Designing a minibinder against a bacterial polymerase beta nucleotidyltransferase domain

This site poses a mixed chemical problem: acidic side chains lie beside aromatic and aliphatic ones, so a binder must accommodate both charge and oily surface. The target is a bacterial protein containing a polymerase beta nucleotidyltransferase domain, and the binder is a helical miniprotein of 93 residues.

Target sequence: MQIIADTLRPYAKKITTIGLFGSRATGTYRENSDIDLVLYGTLDENDVDHLHTLFEESSLPVKVDVMAYHLIDYPPLKAHVTAVMRPLFSKGNDFDPL

Starting binder: SIDFKRVEALKRIAEKLAERAAQLKSLPPARELAKDVDEVEEIFEDAVEEADEMDGPDAERLRKILKREYRKFRMFRKYFKMKLAEMEAAAQQ

This is the structural model for those sequences.
Amino acid sequence: MQIIADTLRPYAKKITTIGLFGSRATGTYRENSDIDLVLYGTLDENDVDHLHTLFEESSLPVKVDVMAYHLIDYPPLKAHVTAVMRPLFSKGNDFDPL
Amino acid sequence: SIDFKRVEALKRIAEKLAERAAQLKSLPPARELAKDVDEVEEIFEDAVEEADEMDGPDAERLRKILKREYRKFRMFRKYFKMKLAEMEAAAQQ
Repeated sequence: MQIIADTLRPYAKKITTIGLFGSRATGTYRENSDIDLVLYGTLDENDVDHLHTLFEESSLPVKVDVMAYHLIDYPPLKAHVTAVMRPLFSKGNDFDPL
Repeated sequence: SIDFKRVEALKRIAEKLAERAAQLKSLPPARELAKDVDEVEEIFEDAVEEADEMDGPDAERLRKILKREYRKFRMFRKYFKMKLAEMEAAAQQ
């Protein structure tokens, strides 16, 4: 959790909500499952590209998939994310755990 | 070798797979679609490996565009696999 918050911190002003989705949000995951993040806010495609690089360079032992909610262009996926996402952090400069 | 035309073709193929997924009405076509989705995943993986080995001024832009399309496809594939599993479970009741 702290590594995720530290990695996201440079983009804090462009993020309004940090959420979890996928198997980890639905409780069907294994320990080596990907971490699927959905970020609400104003991130652009370059920001998402850079976040993927930052997560790949981090010490996390699992893959982190990052999506910007407003950039999701497949409606069934967007509806699914809306229905299942679980907030991870409070909004603020420090991204405190909820 | 991977180039911008091939990336655009992969994007269009991925879009067609997503449209087929949205219009599925039964399990046999969904199972056939799953085979196509897995083939395209392998093609994306190979394309990314090829792009990562490229040099030159266009290589960074090509890698960026390709990896964006692959990330979109990966998320679709995860979602599709979840929906397929739900359809399979329902059919066993």

Every structure and outcome here is a model's prediction, and none is a laboratory measurement. Each variant is made from the baseline, the best design so far, and ranked against it. Mutations are always in the binder.

Variant 1. What happens with phenylalanine in place of Ala18 on helix 1, plus glutamate in place of Arg74 and methionine in place of Tyr79 on helix 3? Prediction: the variant ranks far lower, and no reliable pose emerges. In the baseline, Ala18 touches the target's Tyr74, Arg74 forms salt bridges to its Asp34 and Asp65, and Tyr79 lies against its Tyr74, Pro76, Leu77 and His80. Glutamate may be repelled by those aspartates, but the mutations cannot be judged separately.

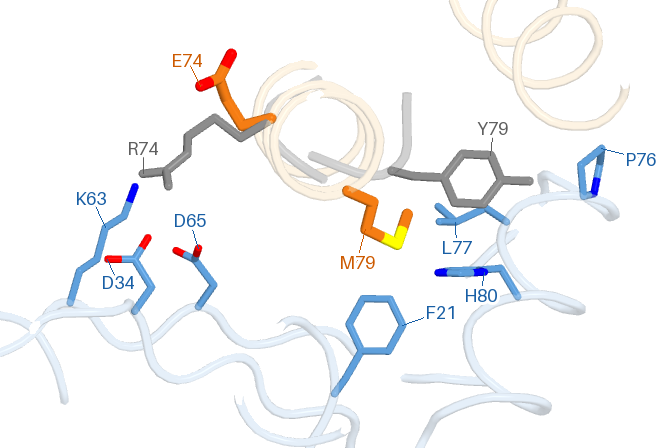
Methionine in place of Tyr79 and glutamate in place of Arg74 near target Asp34, Asp65 and His80, with old side chains gray, new ones orange and target residues blue. Here and below, any dashes link polar atoms that lie close in one sampled model; the text counts only contacts that most of the models share.

Variant 2. How does the binder fare with isoleucine in place of Ala22 on helix 1 and lysine in place of both Arg71 and Arg74? Prediction: it ranks far lower, without a dependable pose. Ala22 only grazes the target's Tyr74, while Arg71 engages its Asp49 and His52. Lysine preserves charge but lacks arginine's broad hydrogen-bonding tip. That could matter, as could crowding by isoleucine.

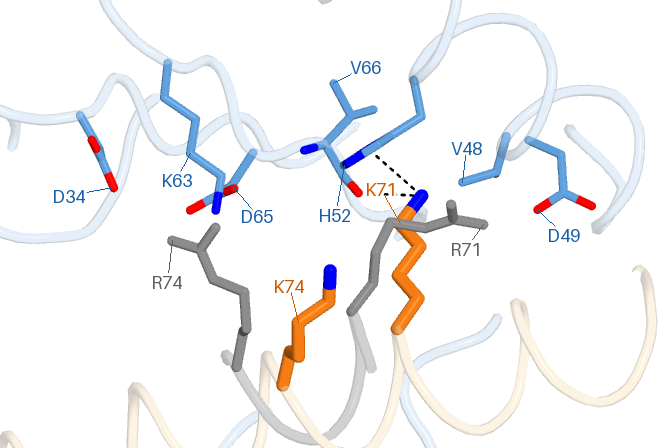
Lysine in place of Arg71 and Arg74, with target Asp34, Asp49, His52 and Asp65.

Variant 3. What follows from histidine in place of Lys72, alanine in place of Arg74 and phenylalanine in place of Met82, all on helix 3? Prediction: a lower rank. Position 72 trades a salt bridge to target Asp73 for a hydrogen bond to Glu45, and Phe82 inherits methionine's contact with target His80. Ala74 has no steady partner, so the missing aspartate bridges are a plausible, unisolated cost.

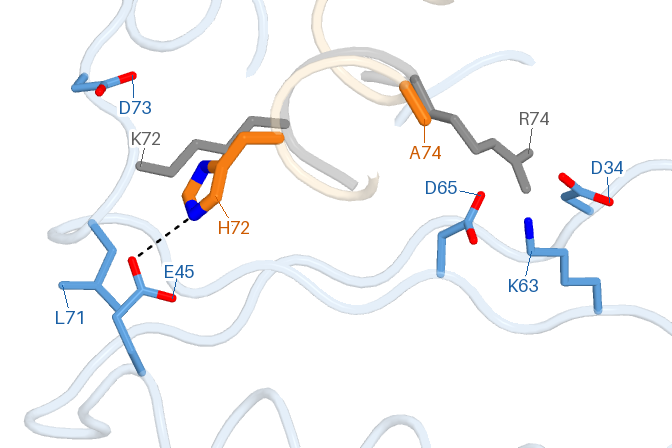
Histidine in place of Lys72 and alanine in place of Arg74, with target Asp34, Glu45, Asp65 and Asp73.

Variant 4. What does histidine in place of Lys72 do alone? Prediction: this variant ranks far lower. The salt bridge to target Asp73 becomes a hydrogen bond with some packing, and the pose shifts. Despite new contacts elsewhere, Ala18 leaves target Tyr74 and Arg68 loses its hydrogen bond to target Asn46. In this setting, the shorter, mostly neutral histidine seems to position the binder less well.

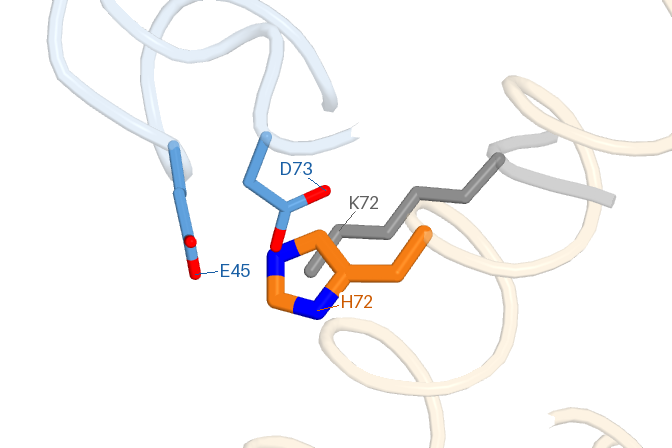
Histidine in place of Lys72, with target Glu45 and Asp73.

Variant 5. What about methionine in place of Ala21 on helix 1? Prediction: it ranks lower. Both residues merely brush the target's Tyr74, so the contacts leave the drop unexplained.

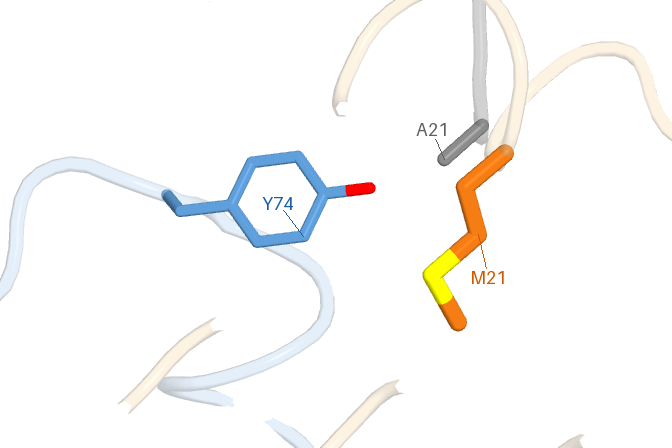
Methionine in place of Ala21, with target Tyr74.

Variant 6. What is the effect of lysine in place of Ala18 on helix 1? Prediction: the variant ranks higher and becomes the baseline. Lys18 keeps alanine's packing and backbone hydrogen bond with target Tyr74 and adds a salt bridge to Asp73, which the binder's Lys72 gives up. Lysine probably suits this loop because its hydrocarbon stem can lie against a ring while its charged tip reaches the neighboring acid.

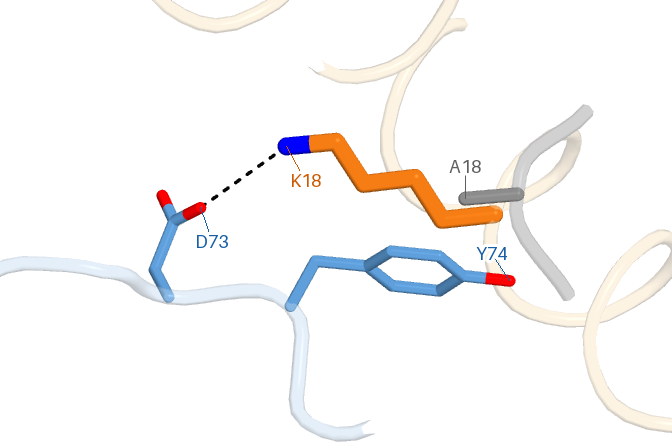
Lysine in place of Ala18, with target Asp73 and Tyr74.

Variant 7. How does methionine in place of Arg68 on helix 3 compare? Prediction: it ranks lower. Arginine packs against target Glu45 and Asp49, hydrogen-bonds to Asn46 and forms a salt bridge with Asp49. Methionine retains only the Glu45 contact. Although Arg71 gains a hydrogen bond to target His52, this acidic helix appears to prefer a charged hydrogen-bond donor at position 68.

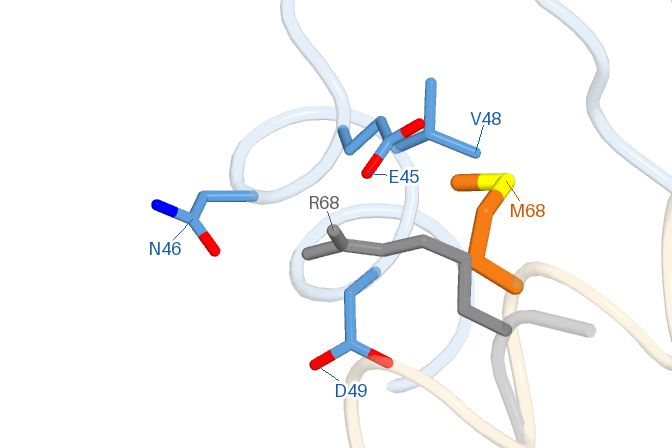
Methionine in place of Arg68, with target Glu45, Asn46 and Asp49.

Variant 8. And arginine in place of Lys78 on helix 3? Prediction: the rank is lower. Both side chains form salt bridges to target Asp34, Asp36 and Asp65, so the contacts offer no clear reason. Lysine's compact tip may simply fit the cluster better.

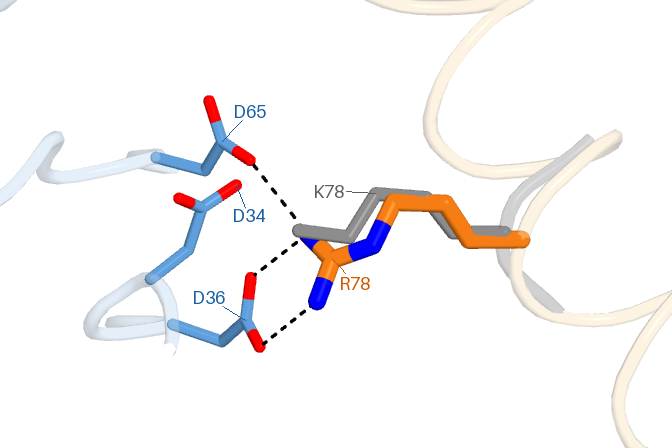
Arginine in place of Lys78, with target Asp34, Asp36 and Asp65.

Variant 9. What comes of phenylalanine in place of Arg68, lysine in place of Arg71 and leucine in place of Met82? Prediction: together they rank lower. Phe68 rests against target Glu45, Val48, Met67 and Leu71, while Lys71 turns from Asp49 and His52 toward Val48, Met67 and the Val66 backbone. Leu82 scarcely reaches target His80. The new packing may not repay the loss of both arginine bridges to Asp49, though no mutation is isolated.

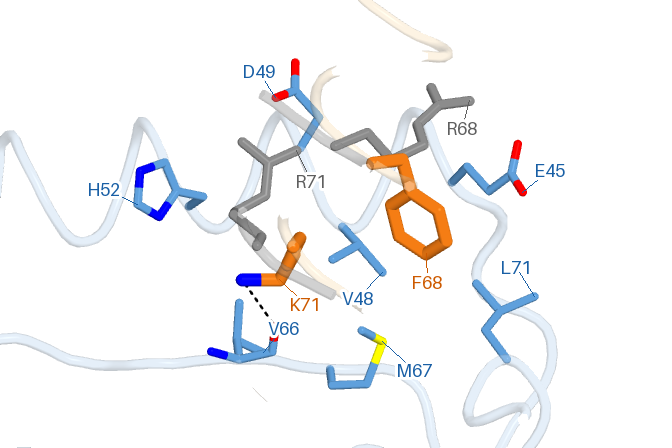
Phenylalanine in place of Arg68 and lysine in place of Arg71, with target Val48, Asp49, His52 and Met67.

Variant 10. Where does the binder stand with asparagine in place of Arg71, histidine in place of Lys72 and proline in place of Met75, all on helix 3? Prediction: it ranks higher, and all three mutations enter the baseline. Asn71 keeps contact with target His52 but drops Asp49. His72 exchanges lysine's salt bridge to target Glu45 for a hydrogen bond and packs against Leu71 and Asp73. Pro75 touches target Met67, giving up methionine's contacts with Phe21 and Asp65, and Lys18 loses its backbone hydrogen bond. Proline can bend a helix and might improve the fit, but credit belongs to the combination. Compared with variant 4, this suggests that histidine's value depends on its surroundings.

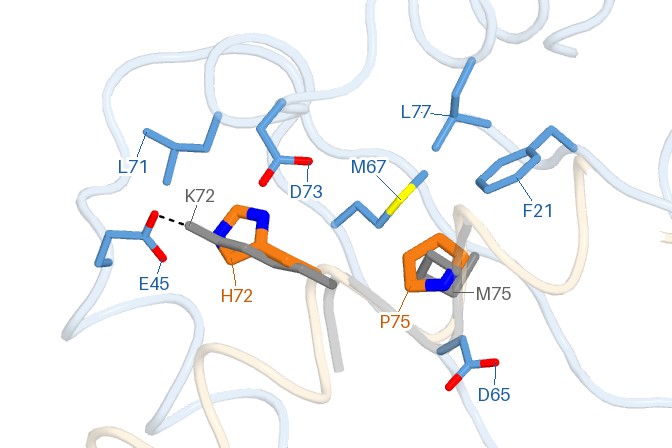
Proline in place of Met75 and histidine in place of Lys72, with target Glu45, Met67, Leu71 and Asp73.

Variant 11. What does arginine in place of Glu86, late in helix 3, bring? Prediction: a lower-ranking design. Neither residue contacts the target steadily, yet the pose moves. Lys18 loses its bridge to target Asp73, while the binder's Lys67 and Asp52 both approach target Asp49, one attracted and one repelled. The charge reversal presumably acts indirectly.

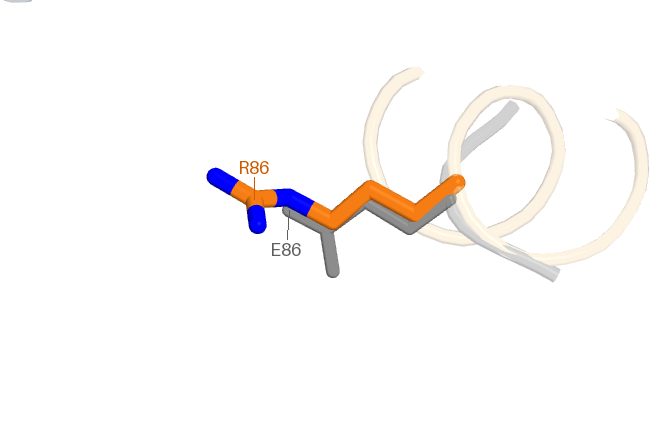
Arginine in place of Glu86, with the old binder laid onto the new pose and no target residue close enough to draw.

Variant 12. How does arginine in place of Lys64 on helix 3 fare? Prediction: the rank is about the same, and the baseline stays. Lysine's hydrogen bond to target Asn46 gives way to a glancing contact with Asp49, suggesting that the bond contributes little.

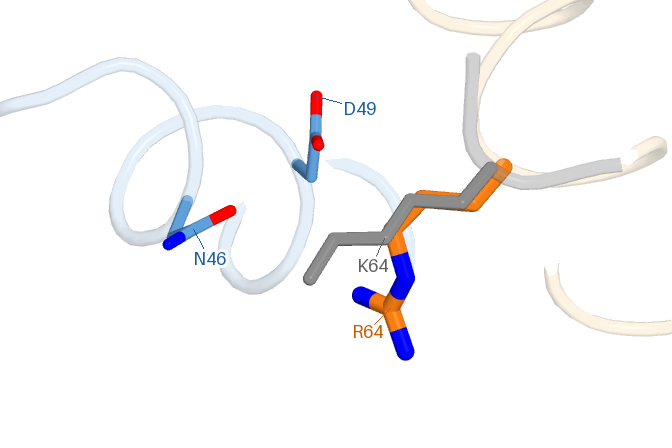
Arginine in place of Lys64, with target Asn46 and Asp49.

Variant 13. What about lysine in place of His72, tryptophan in place of Phe76 and phenylalanine in place of Tyr79? Prediction: the variant roughly ties with the baseline, which is kept. Lys72 loses histidine's contacts and only skims target Asp73, and Ala22 loses a backbone hydrogen bond to target Tyr74. Trp76 still packs against that tyrosine, and Phe79 keeps all of Tyr79's partners. Aromatic exchanges seem tolerated, although gains and losses could cancel.

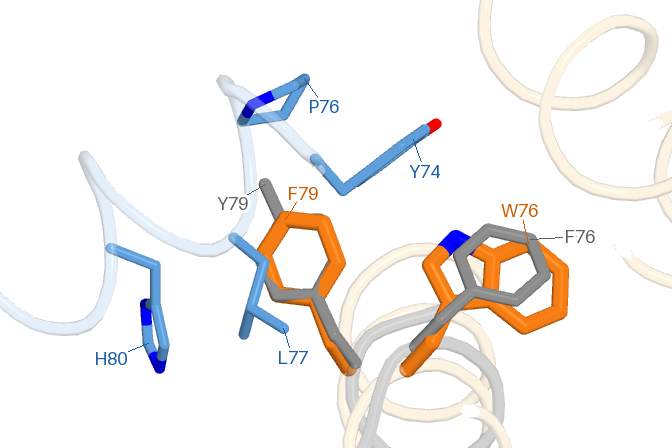
Phenylalanine in place of Tyr79 and tryptophan in place of Phe76, with target Tyr74, Pro76, Leu77 and His80.

Variant 14. What happens with asparagine in place of Phe73 on helix 3? Prediction: it ranks far lower. Neither residue has a steady target partner, but neighboring His72 switches its hydrogen bond from target Glu45 to Asp73, and Ala22 loses its bond to target Tyr74. Phenylalanine may support the binder's own fold, a job a small polar side chain would do poorly.

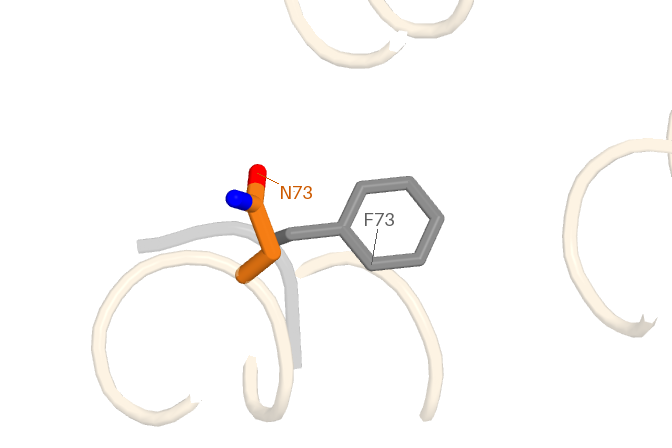
Asparagine in place of Phe73, with no target residue close enough to draw.

Variant 15. How does isoleucine in place of Lys64 compare? Prediction: the two rank about level, so lysine remains. Isoleucine loses the hydrogen bond to target Asn46 and only grazes Asp49. With charged and oily replacements faring alike, this position looks permissive.

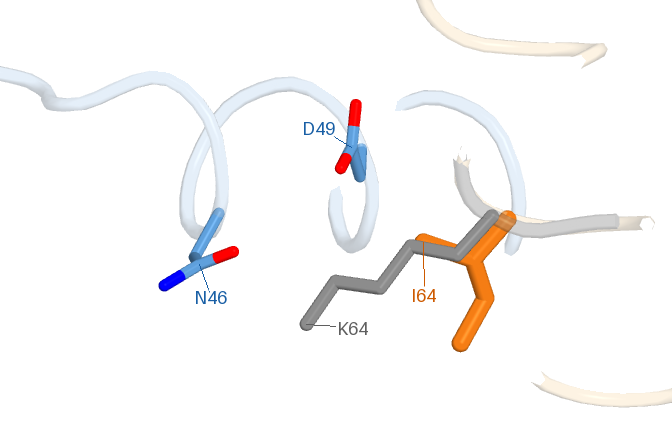
Isoleucine in place of Lys64, with target Asn46 and Asp49.

Variant 16. What follows from serine in place of Lys78? Prediction: the design ranks far lower. Salt bridges to target Asp34, Asp36 and Asp65 give way to a faint contact with Asp36, and His72 stops packing against target Asp73. Short, neutral serine probably leaves the acidic cluster without a countercharge.

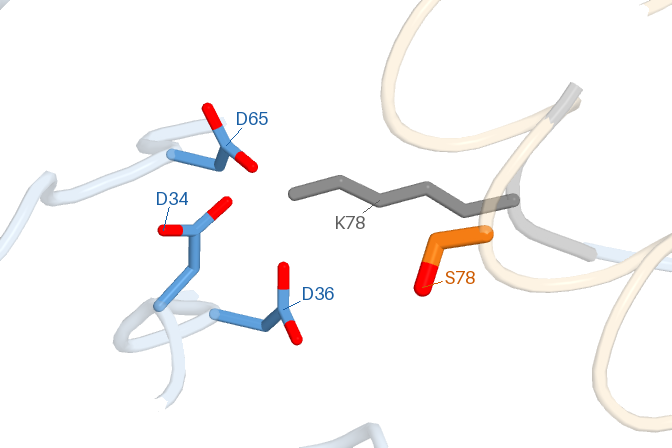
Serine in place of Lys78, with target Asp34, Asp36 and Asp65.

The best design overall is variant 10, carrying Lys18, Asn71, His72 and Pro75. It ranks far higher than the starting binder, and its interface is predicted with confidence.

Final binder: SIDFKRVEALKRIAEKLKERAAQLKSLPPARELAKDVDEVEEIFEDAVEEADEMDGPDAERLRKILKREYNHFRPFRKYFKMKLAEMEAAAQQ

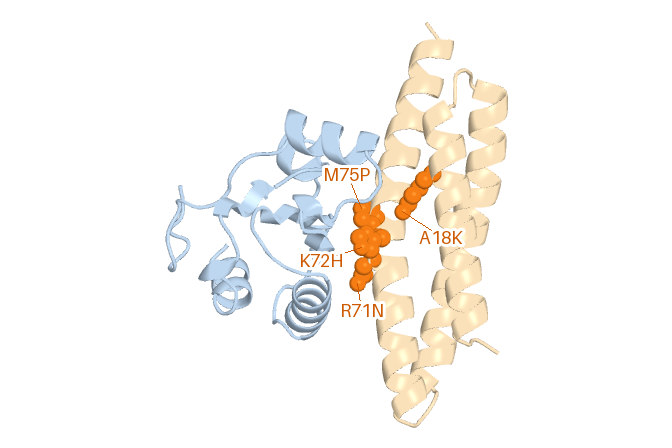
The whole final complex, with the target pale blue, the binder pale orange and side chains that differ from the start as orange spheres.

The predictions favor positive charges placed against the target's acids: Lys78 at Asp34, Asp36 and Asp65, Arg68 at Asp49, and Lys18 at Asp73. Arg74 also meets target Asp65, and every variant replacing it ranks lower, though always with other mutations present. Aromatic side chains at binder positions 76 and 79 cover the target's Tyr74 patch, with Met82 against its His80. Asn71, His72 and Pro75 are favored as a set, while position 64 tolerates varied chemistry.

The predictions argue against neutral replacements at binder positions 68 and 78, arginine at 78 and methionine at 21. They also favor keeping Phe73 and Glu86, which appear to matter without steadily touching the target.